Antibody Fv substitutions against UreE

The target is urease accessory protein UreE from Sphingobacterium: MIVTEITRNSRYEQIHKRHDLLAIEWYEATKRIQRLRTAEGMDIAIRLLGNTACLKEGDILYEDDEKVVIVTIRPCSVIKVIAADFLDIAYLCSEIGNKHLPLFVEANELLMPYERSMFEWLSKHGFGPELCERQLLYQLNANVGSRHHEQLKFSTKNISIMIDSK

The starting antibody Fv, numbered sequentially along each chain, is: VH: EVQLVQSGAEVKKPGESLKISCKGSGYRFTLYYLGWVRQMPGKGLEWMGIILPLDDYTRYSPSFQGQVTISADKSISTAYLQWSSLKASDTAMYYCAREGQGYYLGGALDYWGQGTLVTVSS VL: QSVLTQPPSVSGAPGQRVTISCTGSSSNIGGGSYVHWYQQLPGTAPKLLIYGNNKRLSGVPDRFSGSKSGTSASLAITGLQSEDEADYYCQSGDDSTDASVFGGGTKLTVL

Here is the predicted structure of the unmutated complex.
């Protein structure tokens, strides 16, 4: 099964068939070319070109008479910062952007994948970070981040980069 | 409701090993720092160290570095404080406590266990 | 000898105001670390009373207040009551050790 574009999402239509979930990590959502496997064992080849930049929560990739294949992004450990005012948001986004780190936004929440040094830095600087398990869905810097983040992938080496790259 | 339940009182002799426990419930155990605090008889509180069970990151007060081991078992939501060789000066009440998160709560110990009395005498 | 210095004891009569000081240095209170305060009633575990310098935990009476200035912090108790008789501890992070520290504790006696 080859997916070259995505035009349907379960946010906008209810489907009363068996759901075969394609569970992915948040950092897999931006990979334009990859091979994935659904929960029922179906192989999906992703080859996104043109305007479709990433997979999204609820994307419908396949449907037949028996089932629908739907994308879901796995929850992970997340740093959450609740924005107190606009200038704090702008400063934090600038600091994270300068470090080329992934940043996600939902309402007034800034979300980041857990990294110990970032959590401690936010705590020390009074941003009141909280740890939670969340889906990382709405990446603010996806286009810039996808080029750099595909190369940098989160690991212990990324933590070192975040500390040293000031 | 957040609860921290500690293992029972211990009576030991110098040179013996000991591992006491703190079981957390009512919250996501792996996502909060859990700390240990010593209180010697008639004395004040001493911050010993913390662990984040999510990644097993530990940090110790300089006074306790190398003297104790802090660990956690995520599968049973339990943290441990461990001595390889007890001294009489280790006689104290030991509390576990959780660090809060969010604005203004950094480093604050918002929930406490009931304490574990450790007595070391010959 | 605590890194954070508190008076060993303070006392006051019912209805009066008392303050408990917590004196640190530029590596802790003076470096922007939050100050937290704990109450320990006799024979019980400590409990968080004031956090983030001056925020009362839910259920703490408004006669308890905290403040921070420079390298020092203060806990004030107005309208002193017999149930306030306890030990009180301040706490702050310390950048020089990358750890946290408690004050030596203050025994409050209600006369």
């Amino acid at each position: 099964m080859i997916v070259t574009e995505i035009t349907r999402n379960s946010r906008y239509e209810q489907i009363h068939k068996r759901h075969d979930l394609l569970a992915i990590e948040w950092y897999e959502a931006t990979k334009r070319i990859q091979r994935l496997r659904t929960a029922e064992g179906m192989d999906i080849a992703i080859r996104l070109l043109g305007n479709t930049a990433c997979l999204k929560e609820g994307d419908i990739l396949y449907e037949d008479d028996e089932k629908v294949v739907i994308v879901t992004i796995r929850p992970c450990s997340v740093i959450k910062v609740i924005a107190a005012d606009f200038l704090d948001i702008a400063y934090l986004c600038s600091e994270i952007g300068n470090k080329h780190l992934p940043l996600f936004v939902e309402a007034n929440e800034l979300l980041m994948p857990y990294e110990r040094s970032m959590f401690e830095w936010l705590s020390k600087h009074g941003f009141g970070p909280e740890l939670c398990e969340r889906q990382l869905l709405y990446q603010l810097n996806a286009n810039v981040g996808s080029r750099h983040h595909e190369q940098l992938k989160f690991s212990t080496k990324n933590i070192s980069i975040m500390i040293d790259s000031k | 409701e957040v609860q921290l339940v500690q293992s029972g009182a211990e009576v030991k002799k110098p040179g013996e090993s000991l591992k006491i426990s703190c079981k957390g419930s009512g919250y996501r155990f792996t996502l909060y720092y859990l700390g240990w605090v010593r209180q010697m008889p008639g004395k004040g509180l001493e911050w010993m160290g913390i662990i984040l069970p999510l990644d097993d990151y530990t940090r110790y007060s300089p006074s306790f570095q190398g003297q104790v081991t802090i660990s956690a078992d995520k599968s049973i939501s339990t943290a441990y404080l461990q001595w390889s060789s007890l001294k009489a000066s280790d006689t104290a009440m030991y509390y576990c406590a959780r660090e809060g998160q969010g604005y203004y709560l950094g480093g604050a110990l918002d929930y406490w266990g009931q304490g574990t009395l450790v007595t070391v005498s010959s | 000898q605590s890194v954070l210095t508190q008076p060993p004891s303070v006392s006051g009569a019912p209805g009066q105001r008392v303050t408990i000081s917590c004196t640190g240095s530029s590596s802790n209170i003076g470096g922007g670390s939050y100050v937290h305060w704990y109450q320990q009633l006799p024979g019980t575990a400590p409990k968080l009373l004031i956090y983030g310098n001056n925020k009362r935990l839910s259920g703490v009476p408004d006669r308890f207040s905290g403040s921070k200035s420079g390298t020092s912090a203060s806990l004030a108790i107005t309208g002193l009551q017999s149930e306030d008789e306890a030990d009180y501890y301040c706490q702050s992070g310390d950048d020089s050790t990358d750890a946290s520290v408690f004050g030596g504790g203050t025994k409050l006696t209600v006369l």

Every structure here, and every gain, loss or lack of change in binding, is computed rather than measured.

What happens when heavy-chain R28F and D55P are made together? The modelled interaction gets much weaker than in the starting design, which remains the reference. In that design, R28 in CDR-H1 forms a salt bridge with target E133, and D55 in CDR-H2 hydrogen-bonds to target Y114. Neither new side chain can make those bonds, and proline also restricts the backbone. The mutant cannot be placed reliably on the target, so its contacts are unknown.

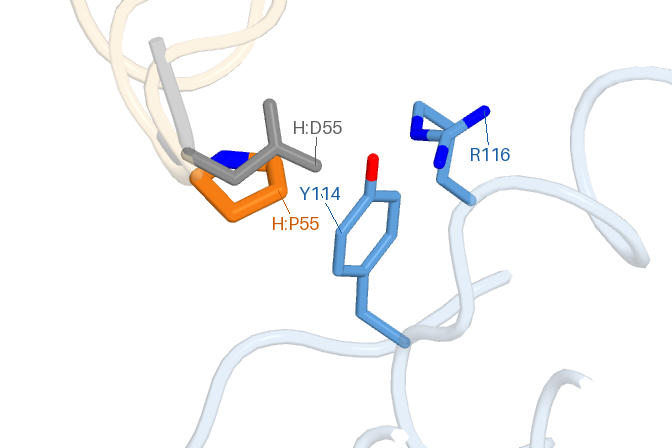
Heavy-chain D55P is overlaid on the reference pose near target Y114 and R116, with the old side chain gray, the new one orange and target residues blue. In every panel, a dashed line is a polar contact in that particular model; a bond that most other predictions lack is treated as absent in the text.

How does the pair of heavy-chain R28Y and G102S fare? Computed binding goes down. Y28 gives up the salt bridge to target E133 and finds no lasting partner, while position 102 in CDR-H3 only grazes the target as either glycine or serine. Elsewhere, heavy-chain Y33 switches its hydrogen bond from target E120 to R116, and heavy-chain D55 gains a salt bridge to that arginine. The decline cannot be assigned to either substitution alone.

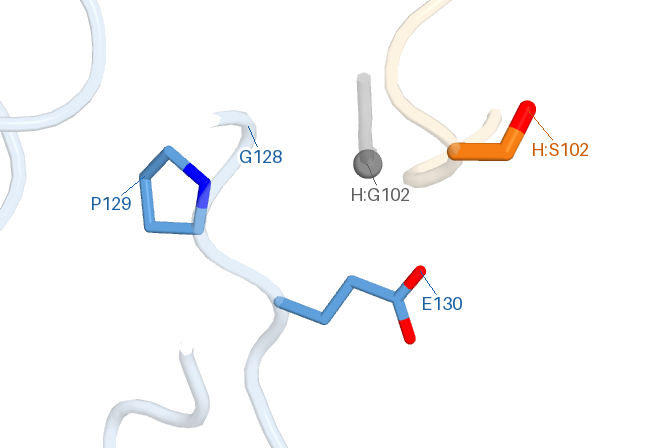
Heavy-chain G102S is shown with target G128, P129 and E130.

What if heavy-chain R28F is combined with Y33R? This mutant is predicted to bind far worse. In the reference, Y33 in CDR-H1 rests against target F119 and E120 and hydrogen-bonds to the glutamate. Arginine removes that ring and may bring a positive charge near target R116, while F28 cannot keep the salt bridge to target E133. With no dependable pose for the mutant, these explanations remain tentative.

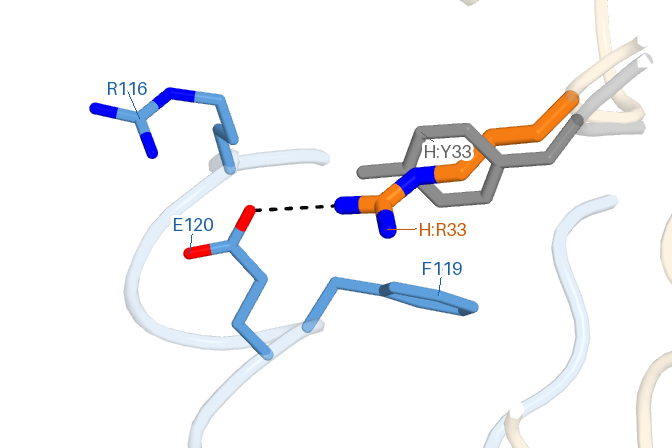
Heavy-chain Y33R is shown with target R116, F119 and E120.

Does light-chain S33N, in CDR-L1, make a difference? The modelled interface improves, and this mutant becomes the reference. Neither serine nor asparagine makes sustained contact with the target, but heavy-chain Y103 gains a hydrogen bond to the backbone of target F127. An indirect effect on the position of CDR-H3 is plausible, although the contacts do not establish it.

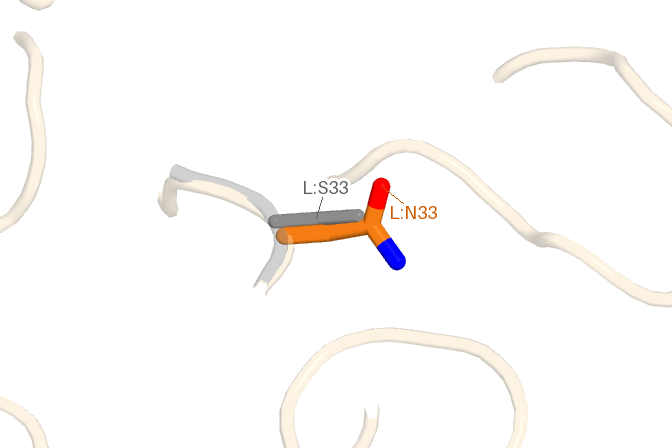
Light-chain S33N is shown with the old binder overlaid on the new pose and no target residue near enough to draw.

What does heavy-chain L31H do in CDR-H1? It underperforms in silico. Leucine lies against target L131 and C132. Histidine keeps those contacts and adds hydrogen bonds to target S77 and E133, but heavy-chain R28 loses its salt bridge to E133. The new bonds may not repay that loss and the cost of stripping water from a polar ring.

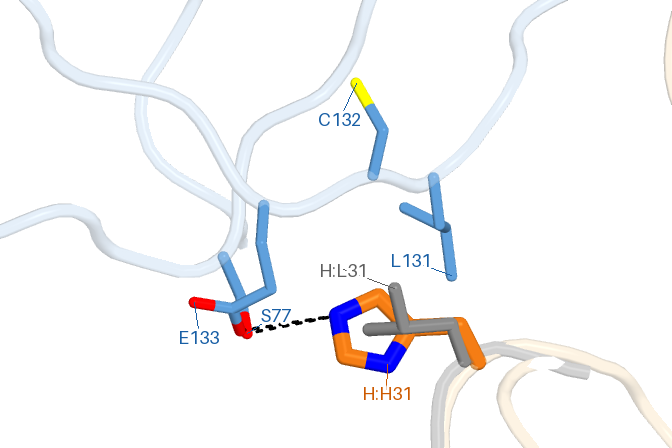
Heavy-chain L31H is shown with target S77, L131, C132 and E133.

What follows from heavy-chain Y103F in CDR-H3? The modelled interaction gets weaker. Tyrosine hydrogen-bonds to the target backbone at I82 and F127, and its ring sits against F127 and G128. Phenylalanine, which lacks the hydroxyl, preserves the packing but loses both bonds. This suggests that the ring alone offers little beside these backbone groups.

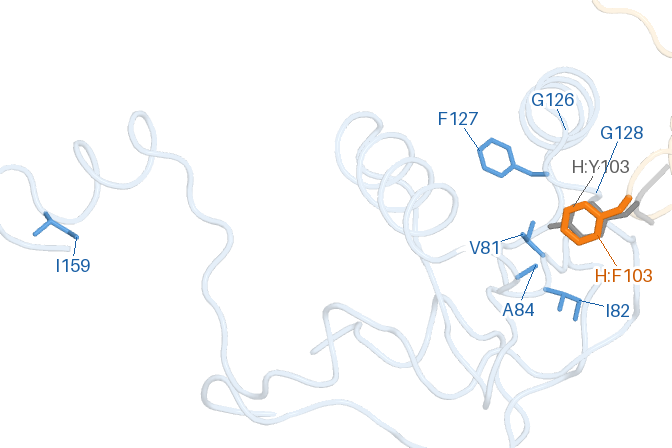
Heavy-chain Y103F is shown among target residues including I82, F127 and G128.

And what about heavy-chain Y103K? Computed binding goes up, so lysine joins light-chain N33 in the reference. The tyrosine's bonds and packing disappear, and K103 only brushes target G128, so these contacts do not explain the gain. Later models that carry K103 show it hydrogen-bonding to the backbone of target G126, which hints that a flexible donor suits this loop.

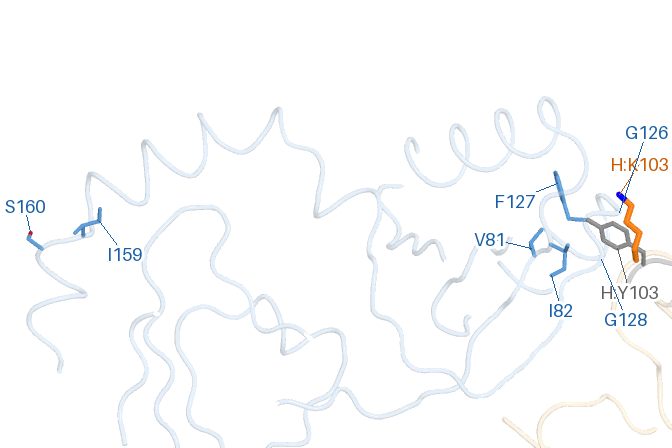
Heavy-chain Y103K is shown among target residues including I82, G126, F127 and G128.

How do heavy-chain R28D and L31F perform together? The mutant is predicted to bind better, and both substitutions are carried forward. D28 has no stable target contact, so the salt bridge to target E133 is gone. F31, however, covers target S77 and E133 as well as L131 and C132, which leucine already reached. Heavy-chain L52 and Q101 lose packing against target Y114 and L131, respectively. A broad ring lying across these target strands may outweigh the losses, but neither substitution is tested alone.

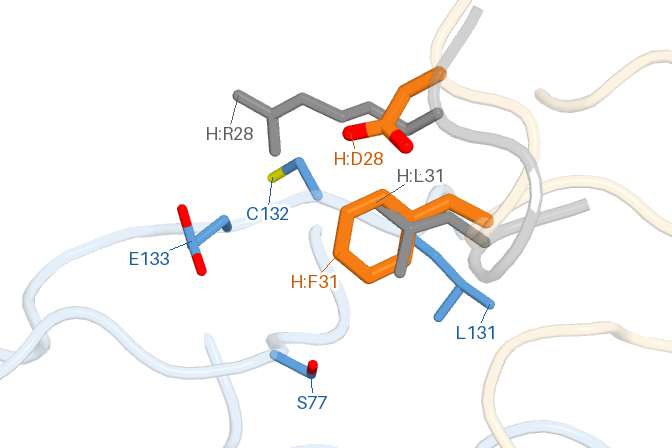
Heavy-chain L31F and R28D are shown with target S77, L131, C132 and E133.

What is the effect of heavy-chain L54R in CDR-H2? The modelled interface deteriorates sharply. Arginine touches target S77 and Y114, as leucine does, and even adds a hydrogen bond to S77. Although heavy-chain Q101 gains contact with target F119, heavy-chain Y33 and K103 lose the hydrogen bonds they now make to target R116 and G126, and heavy-chain D55 loses its packing against target Y114. The long, charged side chain seems to unsettle the wider interface.

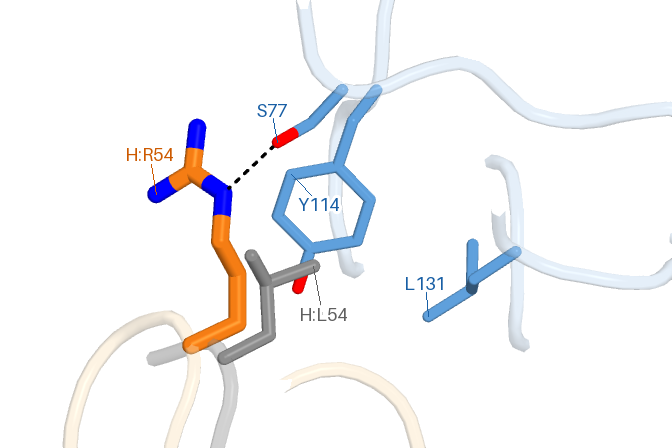
Heavy-chain L54R is shown with target S77, Y114 and L131.

Where do heavy-chain R59K and G102M lead? Computed binding goes down steeply. R59 in CDR-H2 forms a salt bridge with target E120, which lysine scarcely reaches. M102 only skims target G128, and neighbouring heavy-chain K103 loses its bond to target G126. Glycine may permit a loop shape that methionine disfavors, although this pair does not separate the two effects.

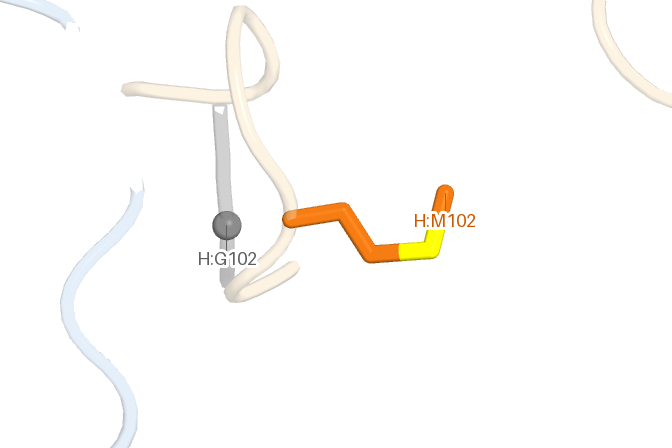
Heavy-chain G102M is shown with the old binder overlaid on the new pose and no target residue within drawing range.

How does heavy-chain Y33W compare with the reference? It is predicted to bind worse. Tyrosine hydrogen-bonds to target R116 and leans on F119, both in a helical part of the target. Tryptophan loses the bond and hardly meets F119. The site appears to favor tyrosine's shape and hydroxyl over a larger aromatic surface.

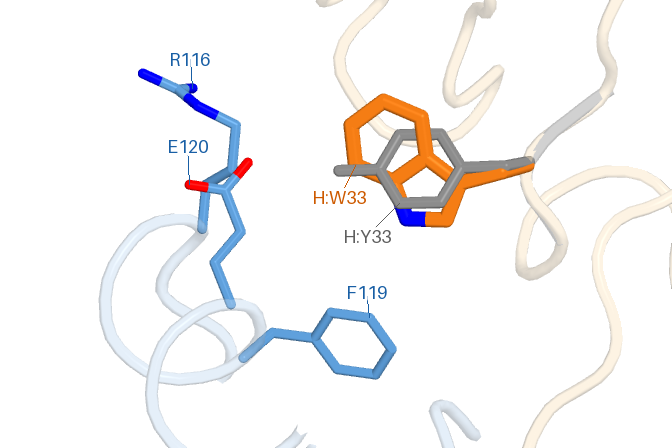
Heavy-chain Y33W is shown near target R116, F119 and E120, with the old binder overlaid on the new pose.

What comes of heavy-chain R59H? Computed binding is essentially unchanged, and the reference keeps arginine. Histidine loses the salt bridge to target E120 and makes no consistent contact in its place. That bridge therefore seems dispensable, which casts suspicion on heavy-chain G102M in the earlier pair, though histidine and lysine need not behave alike.

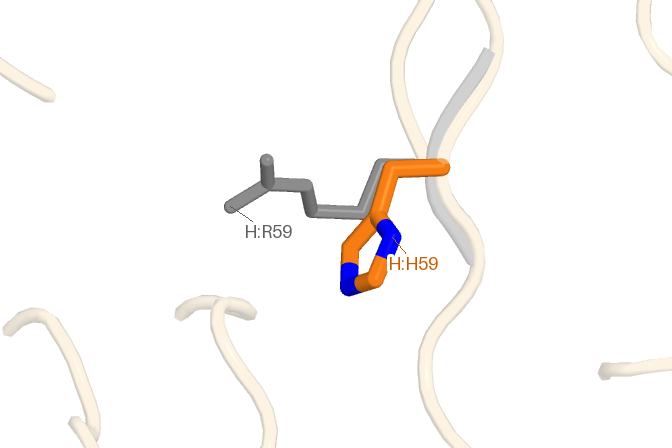
Heavy-chain R59H is shown with the old binder overlaid on the new pose and no target residue close enough to appear.

What happens with heavy-chain D55H and K103A? The mutant underperforms badly in silico. H55 still touches target Y114 but lacks aspartate's hydrogen bond to it and salt bridge to target R116, while A103 loses the bond to target G126. The pose shifts: heavy-chain Y57 replaces Y33 as a hydrogen-bond partner of target R116, and heavy-chain R59 comes close to that same positive residue. Lost polar contacts and charge repulsion probably both contribute, with each substitution's share unknown.

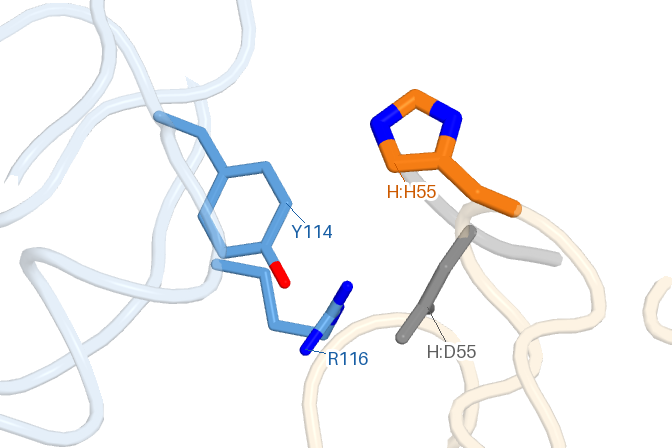
Heavy-chain D55H is shown with target Y114 and R116.

Does heavy-chain Y57N, in CDR-H2, change the picture? The modelled interaction gets weaker. Asparagine lies against target R116, as tyrosine does, and adds a hydrogen bond to target E120, while heavy-chain L52 regains contact with target Y114. Yet heavy-chain Y33 loses its hold on both target R116 and F119, which may cost more than the additions return.

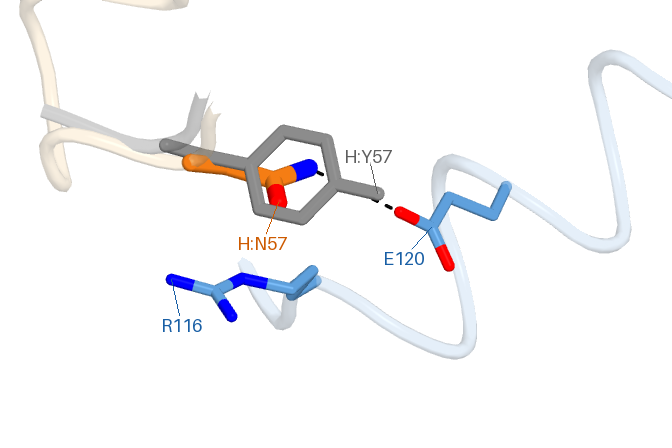
Heavy-chain Y57N is shown with target R116 and E120.

How does heavy-chain Y57R behave at the same position? The modelled interface deteriorates. Arginine gains a salt bridge to target E120 but sits against the like-charged target R116. Heavy-chain Y33 loses the same contacts as it does with asparagine, so repulsion is probably only part of the cause. The Y57 ring may help hold the target's arginine where Y33 can engage it.

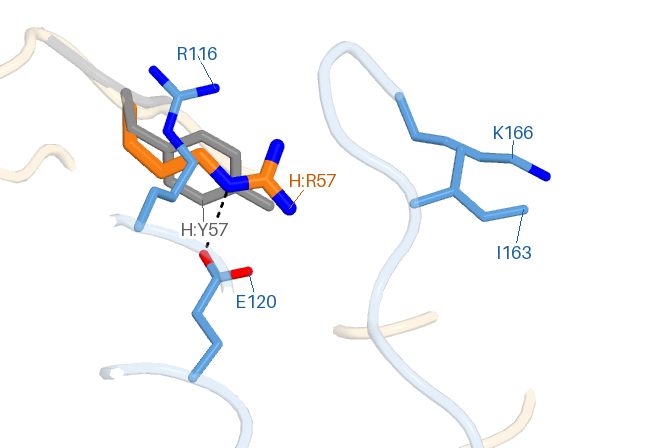
Heavy-chain Y57R is shown near target R116, E120, I163 and K166, with the old binder overlaid on the new pose.

Which design ranks highest overall? It carries light-chain S33N with heavy-chain R28D, L31F and Y103K, and it is predicted to bind far better than the start, with a confidently modelled interface.

Its sequence is: VH: EVQLVQSGAEVKKPGESLKISCKGSGYDFTFYYLGWVRQMPGKGLEWMGIILPLDDYTRYSPSFQGQVTISADKSISTAYLQWSSLKASDTAMYYCAREGQGKYLGGALDYWGQGTLVTVSS VL: QSVLTQPPSVSGAPGQRVTISCTGSSSNIGGGNYVHWYQQLPGTAPKLLIYGNNKRLSGVPDRFSGSKSGTSASLAITGLQSEDEADYYCQSGDDSTDASVFGGGTKLTVL

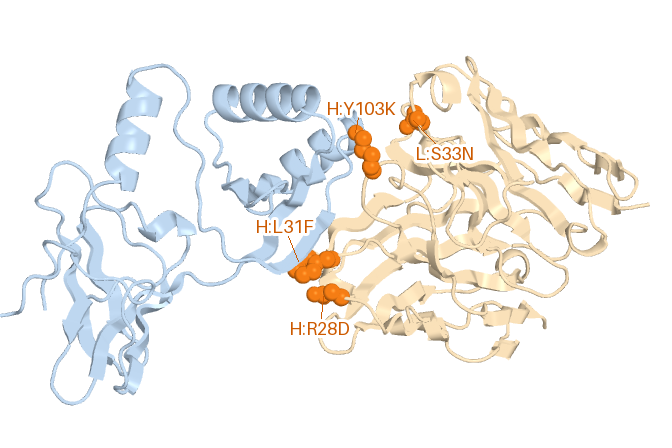
The whole final complex shows the target in pale blue and the binder in pale orange, with side chains that differ from the start as orange spheres.

What, then, does this target want from a binder? The predictions favor an interface carried by the heavy chain. On the target's strands, they favor nonpolar packing: heavy-chain F31, paired with D28, spreads over target S77 and L131 to E133, with heavy-chain L52 and L54 alongside. Around target Y114, R116 and F119, they favor an acidic side chain at heavy-chain 55 and tyrosines at 33 and 57. Heavy-chain Q101 and K103 supply hydrogen bonds to the target backbone at L131 and G126, and light-chain N33 seems to help indirectly.

The predictions argue against arginine at heavy-chain 54 or 57, asparagine at 57, tryptophan at 33, histidine at 31 and phenylalanine at 103. Replacing heavy-chain D55 or G102 also looks risky, though the evidence comes only from paired substitutions. Salt bridges to target E120 and E133 appear optional, and an added polar bond tends not to raise computed binding when it disturbs the contacts around target R116.